# Reading a minibinder interface, swap by swap

The surface covered by this binder comprised a largely nonpolar patch of β-strands, the loops around it, and a neighbouring helix bearing both hydrophobic and charged side chains. It belonged to a DUF1259 domain-containing protein from Paenibacillaceae.

Target sequence: MIIHPARARSGATPQVINGVCTASRVRNNIKPIILGKRSRSFLAIPQAFSFESIGKDGRALCLGETVILTAEINPFITRLRKHNIKVTALHNHWLFDKPNLWYIHFEKKEKPLVFAKEVRNALDVLTTRIVTP

Starting binder: MKFKDIKSVEDLKQFARENIRKFDGGPYIDVDEVFDKVLSPEQQEELLEKIKNGKIKSENELLIYLAGVFLLYLLKKRDEQ

Predicted complex (target, then binder):
């Protein structure tokens, strides 16, 4: 029944644009309702990470963003800070969201593969269970 | 494996193995699994072509791409658990 191999493309792959590598996906386990509709949009439930400007020492500017639930915020910050990753923004996007959605941004100058492992560790505190309103 | 010597997908994977081995103490990482879980065979050949045609211009640019691949692999593995 698969007529179009583009369904295999639904898995995210990195993109490199202007020397910046961006890896992105969504937290599909969070099922928010916006204007009465279940949203699957990257605008609602994103995770995004970028690497750029790698220096002679192998360290790059590493940026990250993830949608995050209220109860996950402090545990996630604790994990990020154990790796010396700076938290640089924490905000909400939607005035009328269920569940409440927050967006946290973080940054570090680090070897990209090291940063990837550190972020993977920090993401352990984010639930993988289905979350509905 | 040096960036200028990469001529095949197998060379790309070897380059990745050598860079992953630089990391202290991590679990064994199957680079074939990393590439295959994140990139289709066509996408792996497209990456190689970007190296050959200079769209990925240096070892450092390849390393940032591989970091993206590796991070997405780690996240996909987490989702399967």
């Amino acid at each position: 029944m698969i007529i179009h191999p583009a369904r295999a493309r639904s898995g995210a792959t990195p993109q490199v644009i202007n020397g910046v590598c961006t890896a992105s996906r969504v937290r599909n386990n969070i099922k928010p309702i916006i204007l009465g509709k279940r949203s699957r949009s990257f605008l609602a439930i994103p995770q995004a990470f970028s690497f750029e400007s790698i220096g002679k020492d192998g360290r790059a500017l590493c940026l990250g963003e993830t949608v995050i639930l209220t109860a996950e915020i402090n545990p996630f910050i604790t994990r990020l800070r154990k790796h010396n990753i700076k938290v640089t923004a924490l905000h909400n996007h939607w005035l009328f969201d269920k569940p409440n959605l927050w967006y946290i941004h973080f940054e570090k100058k680090e070897k990209p593969l090291v940063f990837a492992k550190e972020v993977r560790n920090a993401l352990d505190v984010l639930t993988t269970r289905i979350v509905t309103p | 494996m040096k960036f200028k010597d990469i001529k095949s997908v197998e060379d790309l994977k070897q380059f990745a193995r050598e860079n992953i081995r630089k990391f202290d103490g991590g679990p064994y990482i199957d680079v074939d699994e990393v590439f295959d879980k994140v990139l289709s065979p066509e996408q792996q050949e497209e990456l190689l072509e970007k190296i050959k045609n200079g769209k990925i211009k240096s070892e450092n640019e390849l390393l940032i791409y591989l970091a993206g691949v590796f991070l997405l692999y780690l996240l996909k593995k987490r989702d399967e658990q």

The 81-residue binder made most of its contacts through helix 4. All structures were computed, and each swap's effect was inferred from a prediction of the interface rather than measured. Each mutant was made from, and compared with, the baseline, meaning the best design up to that point.

## N60Y and F70D

In binder helix 4, Asn60 touched target Ile54, and Phe70 lay against target Leu113 and Lys117. Swapping both was predicted to weaken binding greatly. Tyr60 kept its partner, whereas Asp70 only grazed Leu113. Replacing a ring with a charge beside nonpolar surface was probably costly, though neither swap was tested alone.

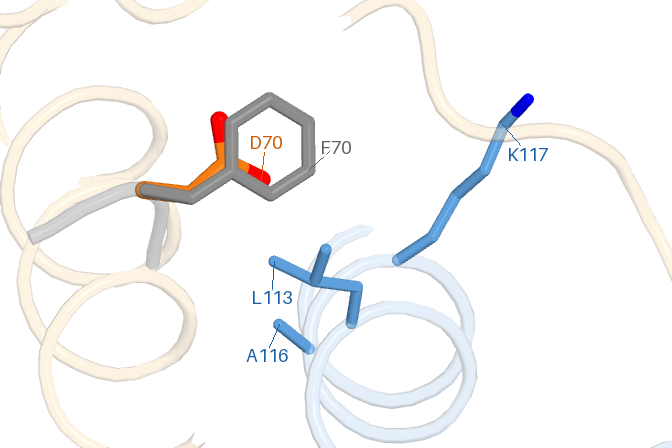
F70D beside target Leu113, Ala116 and Lys117, with the old side chain gray, the new one orange and target residues blue. In every panel, a dashed line is a polar contact in that particular model; some don't hold up in repeat predictions, and the text doesn't count them.

## L75H

Leu75, further along binder helix 4, rested on target Arg25 and Phe49. The histidine mutant ranked lower. Both contacts persisted, so the polar ring may have suited this spot less well than leucine's aliphatic shape.

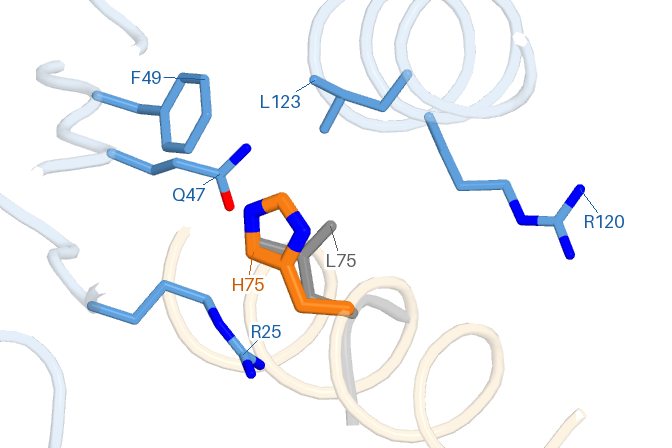
L75H among target Arg25, Phe49, Arg120 and Leu123.

## Y65K

The binder's Tyr65, also in helix 4, covered target Pro14 and Val16. With lysine, the modelled interaction got weaker. Only the Val16 contact remained, suggesting that a flexible chain could not replace a flat ring against proline.

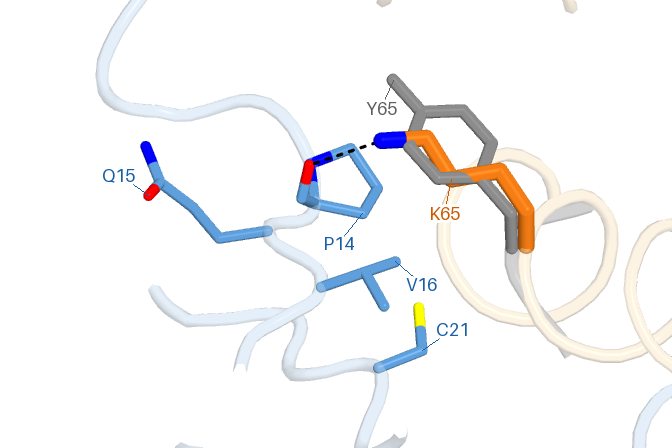
Y65K near target Pro14 and Val16.

## N60I and L71W

Binder Asn60 met target Ile54, while Leu71, midway along helix 4, sat against target Phe49 and Ala116. This pair was predicted to be deleterious. Ile60 still touched Ile54 and Trp71 added target Ala23, but the binder shifted position. The bulky indole may have forced that movement, although the swaps were not separated.

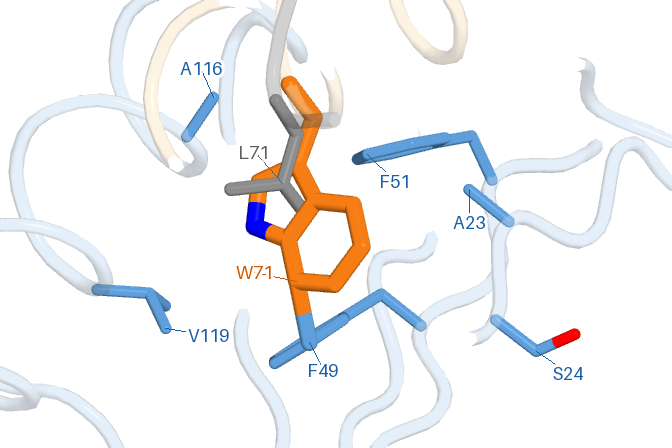
L71W among target Ala23, Phe49, Phe51 and Ala116.

## K76M

Lys76, late in binder helix 4, only brushed target Gly11 and Arg25. The methionine mutant was predicted to bind worse. Met76 made similarly marginal contact with target Ala12 and Arg25, which left the result unexplained.

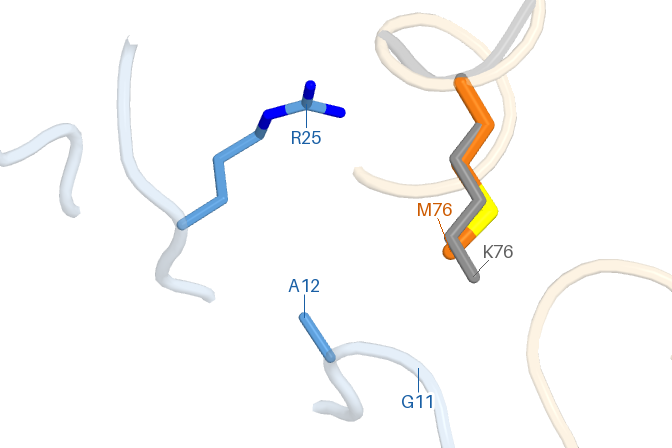
K76M near target Gly11, Ala12 and Arg25.

## F23M

In binder helix 1, Phe23 leaned on Leu113 and Val114 of the target helix. Methionine made the modelled interaction far stronger, and this mutant became the baseline. Met23 contacted target Ile54, Pro112 and Leu113, and its backbone hydrogen-bonded to that of Leu113. Helix 4 also gained contacts, including binder Leu71 with target Phe51. The slimmer, flexible side chain plausibly let the binder settle more snugly.

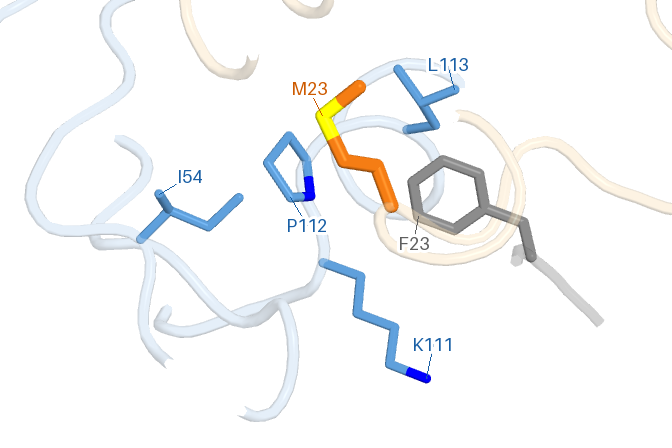
F23M beside target Ile54, Pro112 and Leu113, with the old binder laid onto the new pose.

## E42L and G68D

Glu42 in binder helix 3 had no consistent target partner, and Gly68 in helix 4 lightly touched target Pro14, Cys21, Ala23 and Phe51. The double mutant ranked far lower. Leu42 likewise found no partner, while Asp68 pressed against those residues and hydrogen-bonded to the backbone of target Thr22. Burying a charge in this nonpolar space probably cost more than the bond repaid, though E42L may have contributed.

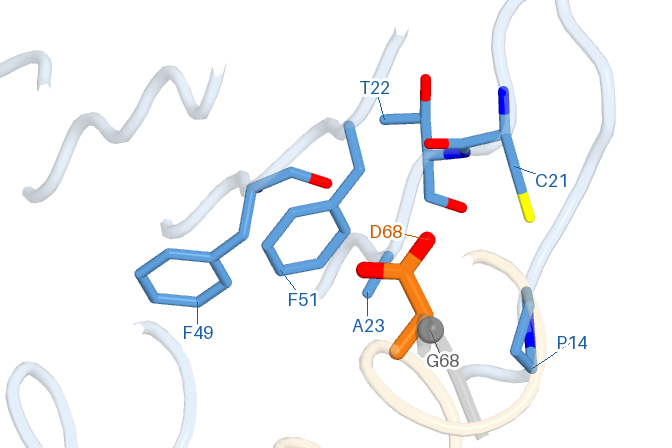
G68D among target Pro14, Cys21, Thr22, Ala23 and Phe51.

## L75V

In this baseline, binder Leu75 lay along target Arg25. Valine was predicted to be strongly deleterious. It still reached Arg25, but contacts elsewhere disappeared, including binder Phe70 with target Ala116. Shorter, β-branched and less comfortable in helices, valine may have disturbed the seating of helix 4.

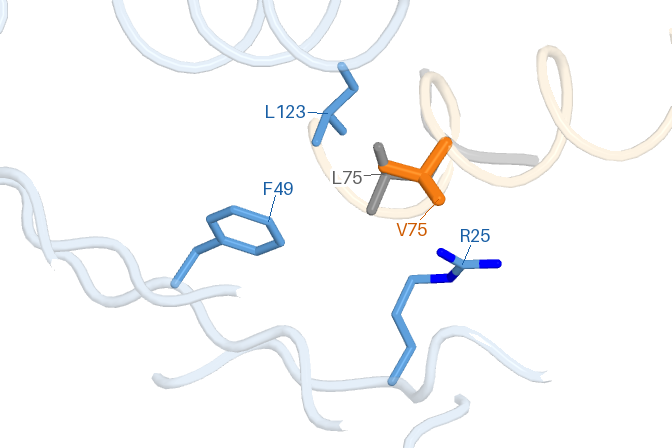
L75V near target Arg25, Phe49 and Leu123.

## I64L

Ile64, early in binder helix 4, contacted target Val20, Cys21, Phe51 and Ile54. Leucine was predicted to strengthen binding and was carried forward. Leu64 met target Phe51, Glu52 and Ile54. Since the two residues are isomers, the gain probably came from shape or from leucine's greater preference for helices.

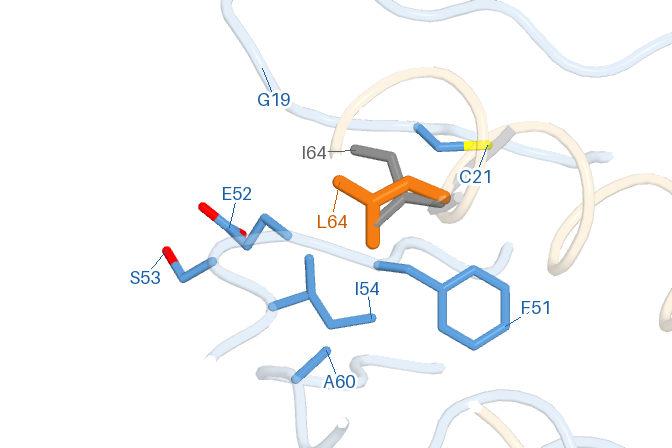
I64L among target Cys21, Phe51, Glu52 and Ile54.

## K22R and L72F

Lys22 in binder helix 1 skimmed target Asp57, Gly58 and Lys111, while Leu72 in helix 4 rested on target Thr13, Pro14 and Ala23. The mutant was predicted to bind better, and both swaps entered the baseline. Arg22 stayed peripheral, whereas Phe72 kept leucine's partners and added target Ala12 and Ser24. Broader coverage by the ring was a plausible reason, but the gain could be assigned only to the pair.

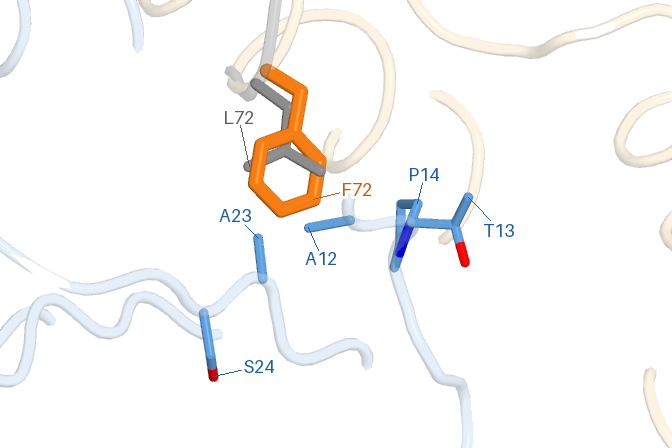
L72F against target Ala12, Thr13, Pro14, Ala23 and Ser24.

## G26S

Gly26, in a binder loop, made glancing contact with target Lys117. The serine mutant ranked lower. Ser26 touched Lys117 just as lightly, so the contacts offered no clear explanation; perhaps the loop favored glycine's backbone freedom.

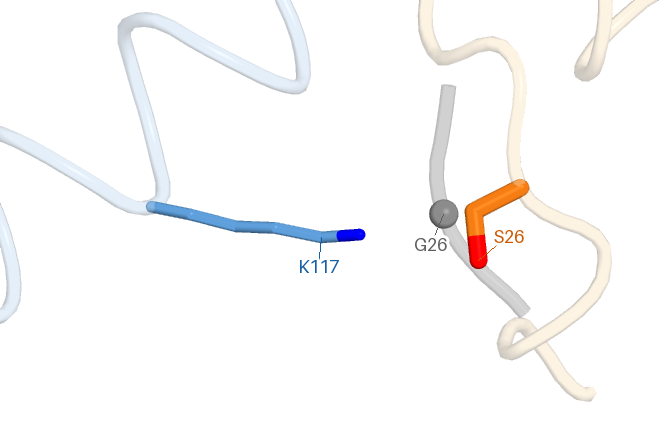
G26S near target Lys117.

## Y65Q

Binder Tyr65 still lay over target Pro14 and Val16. Glutamine was predicted to weaken binding sharply. Gln65 kept Val16 and hydrogen-bonded to the Pro14 backbone, but neither it nor binder Val69 packed against that proline. As with lysine, losing the aromatic face seemed the likely cost.

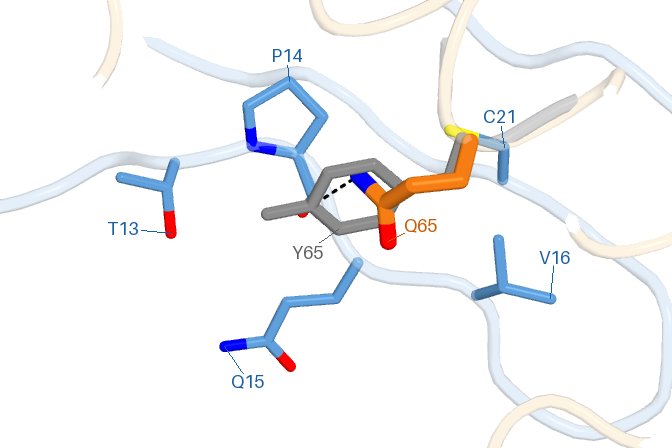
Y65Q beside target Thr13, Pro14 and Val16.

## E61R and F70L

In binder helix 4, Glu61 touched target Val16 and Gly19, hydrogen-bonding to the latter's backbone, and Phe70 covered target Leu113, Ala116 and Lys117. The modelled interaction became much weaker. Arg61 scarcely reached Gly19, and although Leu70 kept the ring's partners, binder Met23 lost its backbone hydrogen bond and its contacts with target Ile54 and Pro112. Either swap, or both, might have unsettled helix 1.

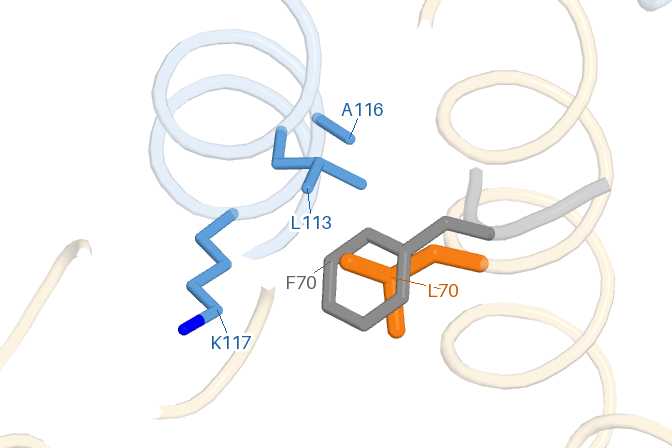
F70L against target Leu113, Ala116 and Lys117.

## D79L

Near the end of binder helix 4, Asp79 formed a salt bridge with target Arg25. Leucine was predicted to be deleterious. It hardly met the arginine, and the missing charge pair probably explained the decline.

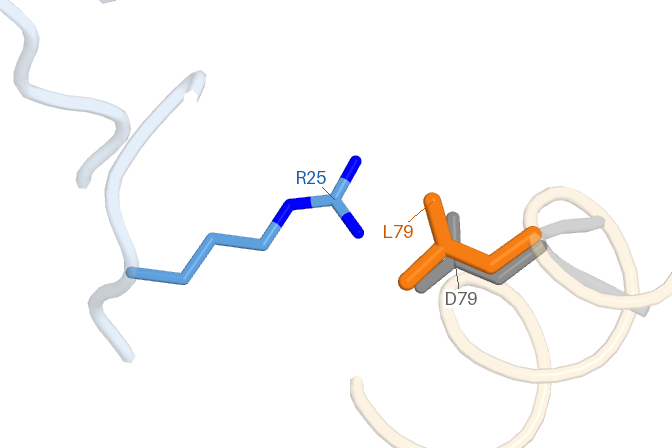
D79L beside target Arg25.

## K50I

Lys50 in binder helix 3 just grazed target Pro14. The swap was predicted to be neutral and was not kept. Ile50 had no persistent target contact, consistent with a position contributing little to the interface.

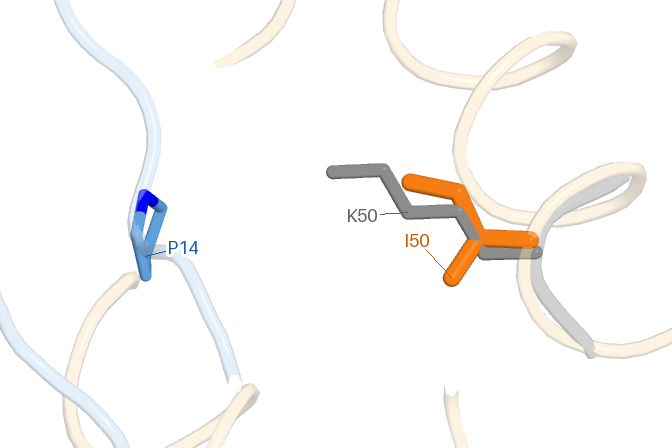
K50I near target Pro14.

## L39T

Leu39, in a binder loop, rested against target Thr13. The threonine mutant ranked about level, leaving the baseline unchanged. Thr39 only brushed Thr13, suggesting that this edge contact was dispensable.

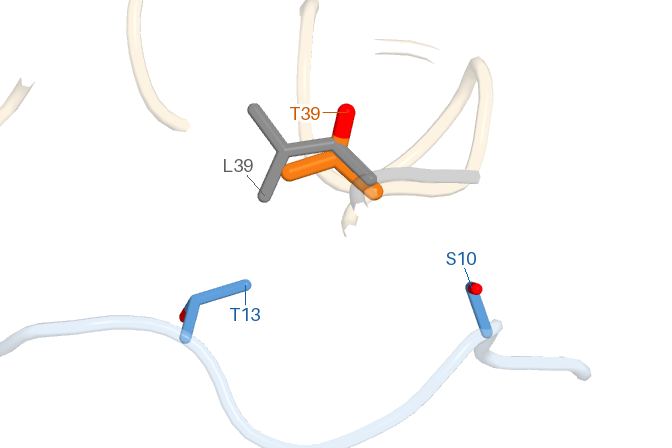
L39T near target Ser10 and Thr13.

## The design with K22R, F23M, I64L and L72F

The best design carried these four swaps and was predicted to bind far better than the starting binder, with a confidently modelled interface.

Final binder: MKFKDIKSVEDLKQFARENIRRMDGGPYIDVDEVFDKVLSPEQQEELLEKIKNGKIKSENELLLYLAGVFLFYLLKKRDEQ

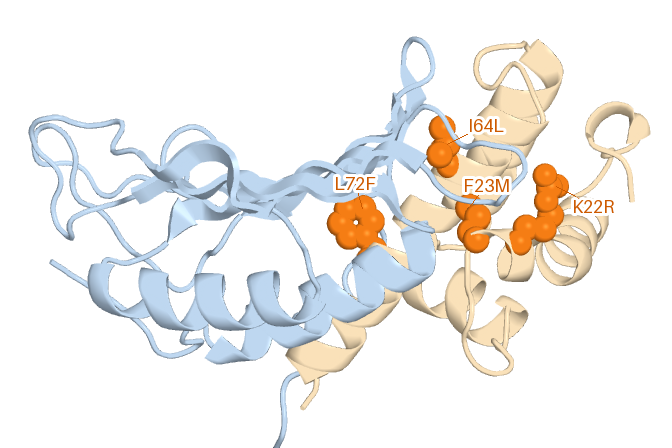
The final complex, with the target pale blue, the binder pale orange and the side chains from K22R, F23M, I64L and L72F as orange spheres.

## What this target wanted from a binder

The predictions favored a closely fitted hydrophobic face on binder helix 4. Leucines at 64, 71 and 75 suited the target strands, and Tyr65 suited target Pro14. Phe72, introduced alongside Arg22, spread across the target's loop and strand, while Phe70 covered its helix. The evidence for positions 70, 71 and 72 came only from paired swaps.

Beyond that face, the predictions most clearly favored flexible methionine at binder position 23, beside target Pro112 and Leu113. They also favored keeping Gly26 and the acidic Asp79 opposite target Arg25, whereas binder positions 39 and 50 tolerated the swaps tried.

Mutants ranked lower when they placed polar or charged groups on the hydrophobic face, shortened Leu75, replaced Lys76 with methionine or, in paired swaps, enlarged Gly68 or Leu71. Extra contacts and hydrogen bonds did not by themselves ensure stronger predicted binding; side-chain shape and polarity apparently had to match the surface too.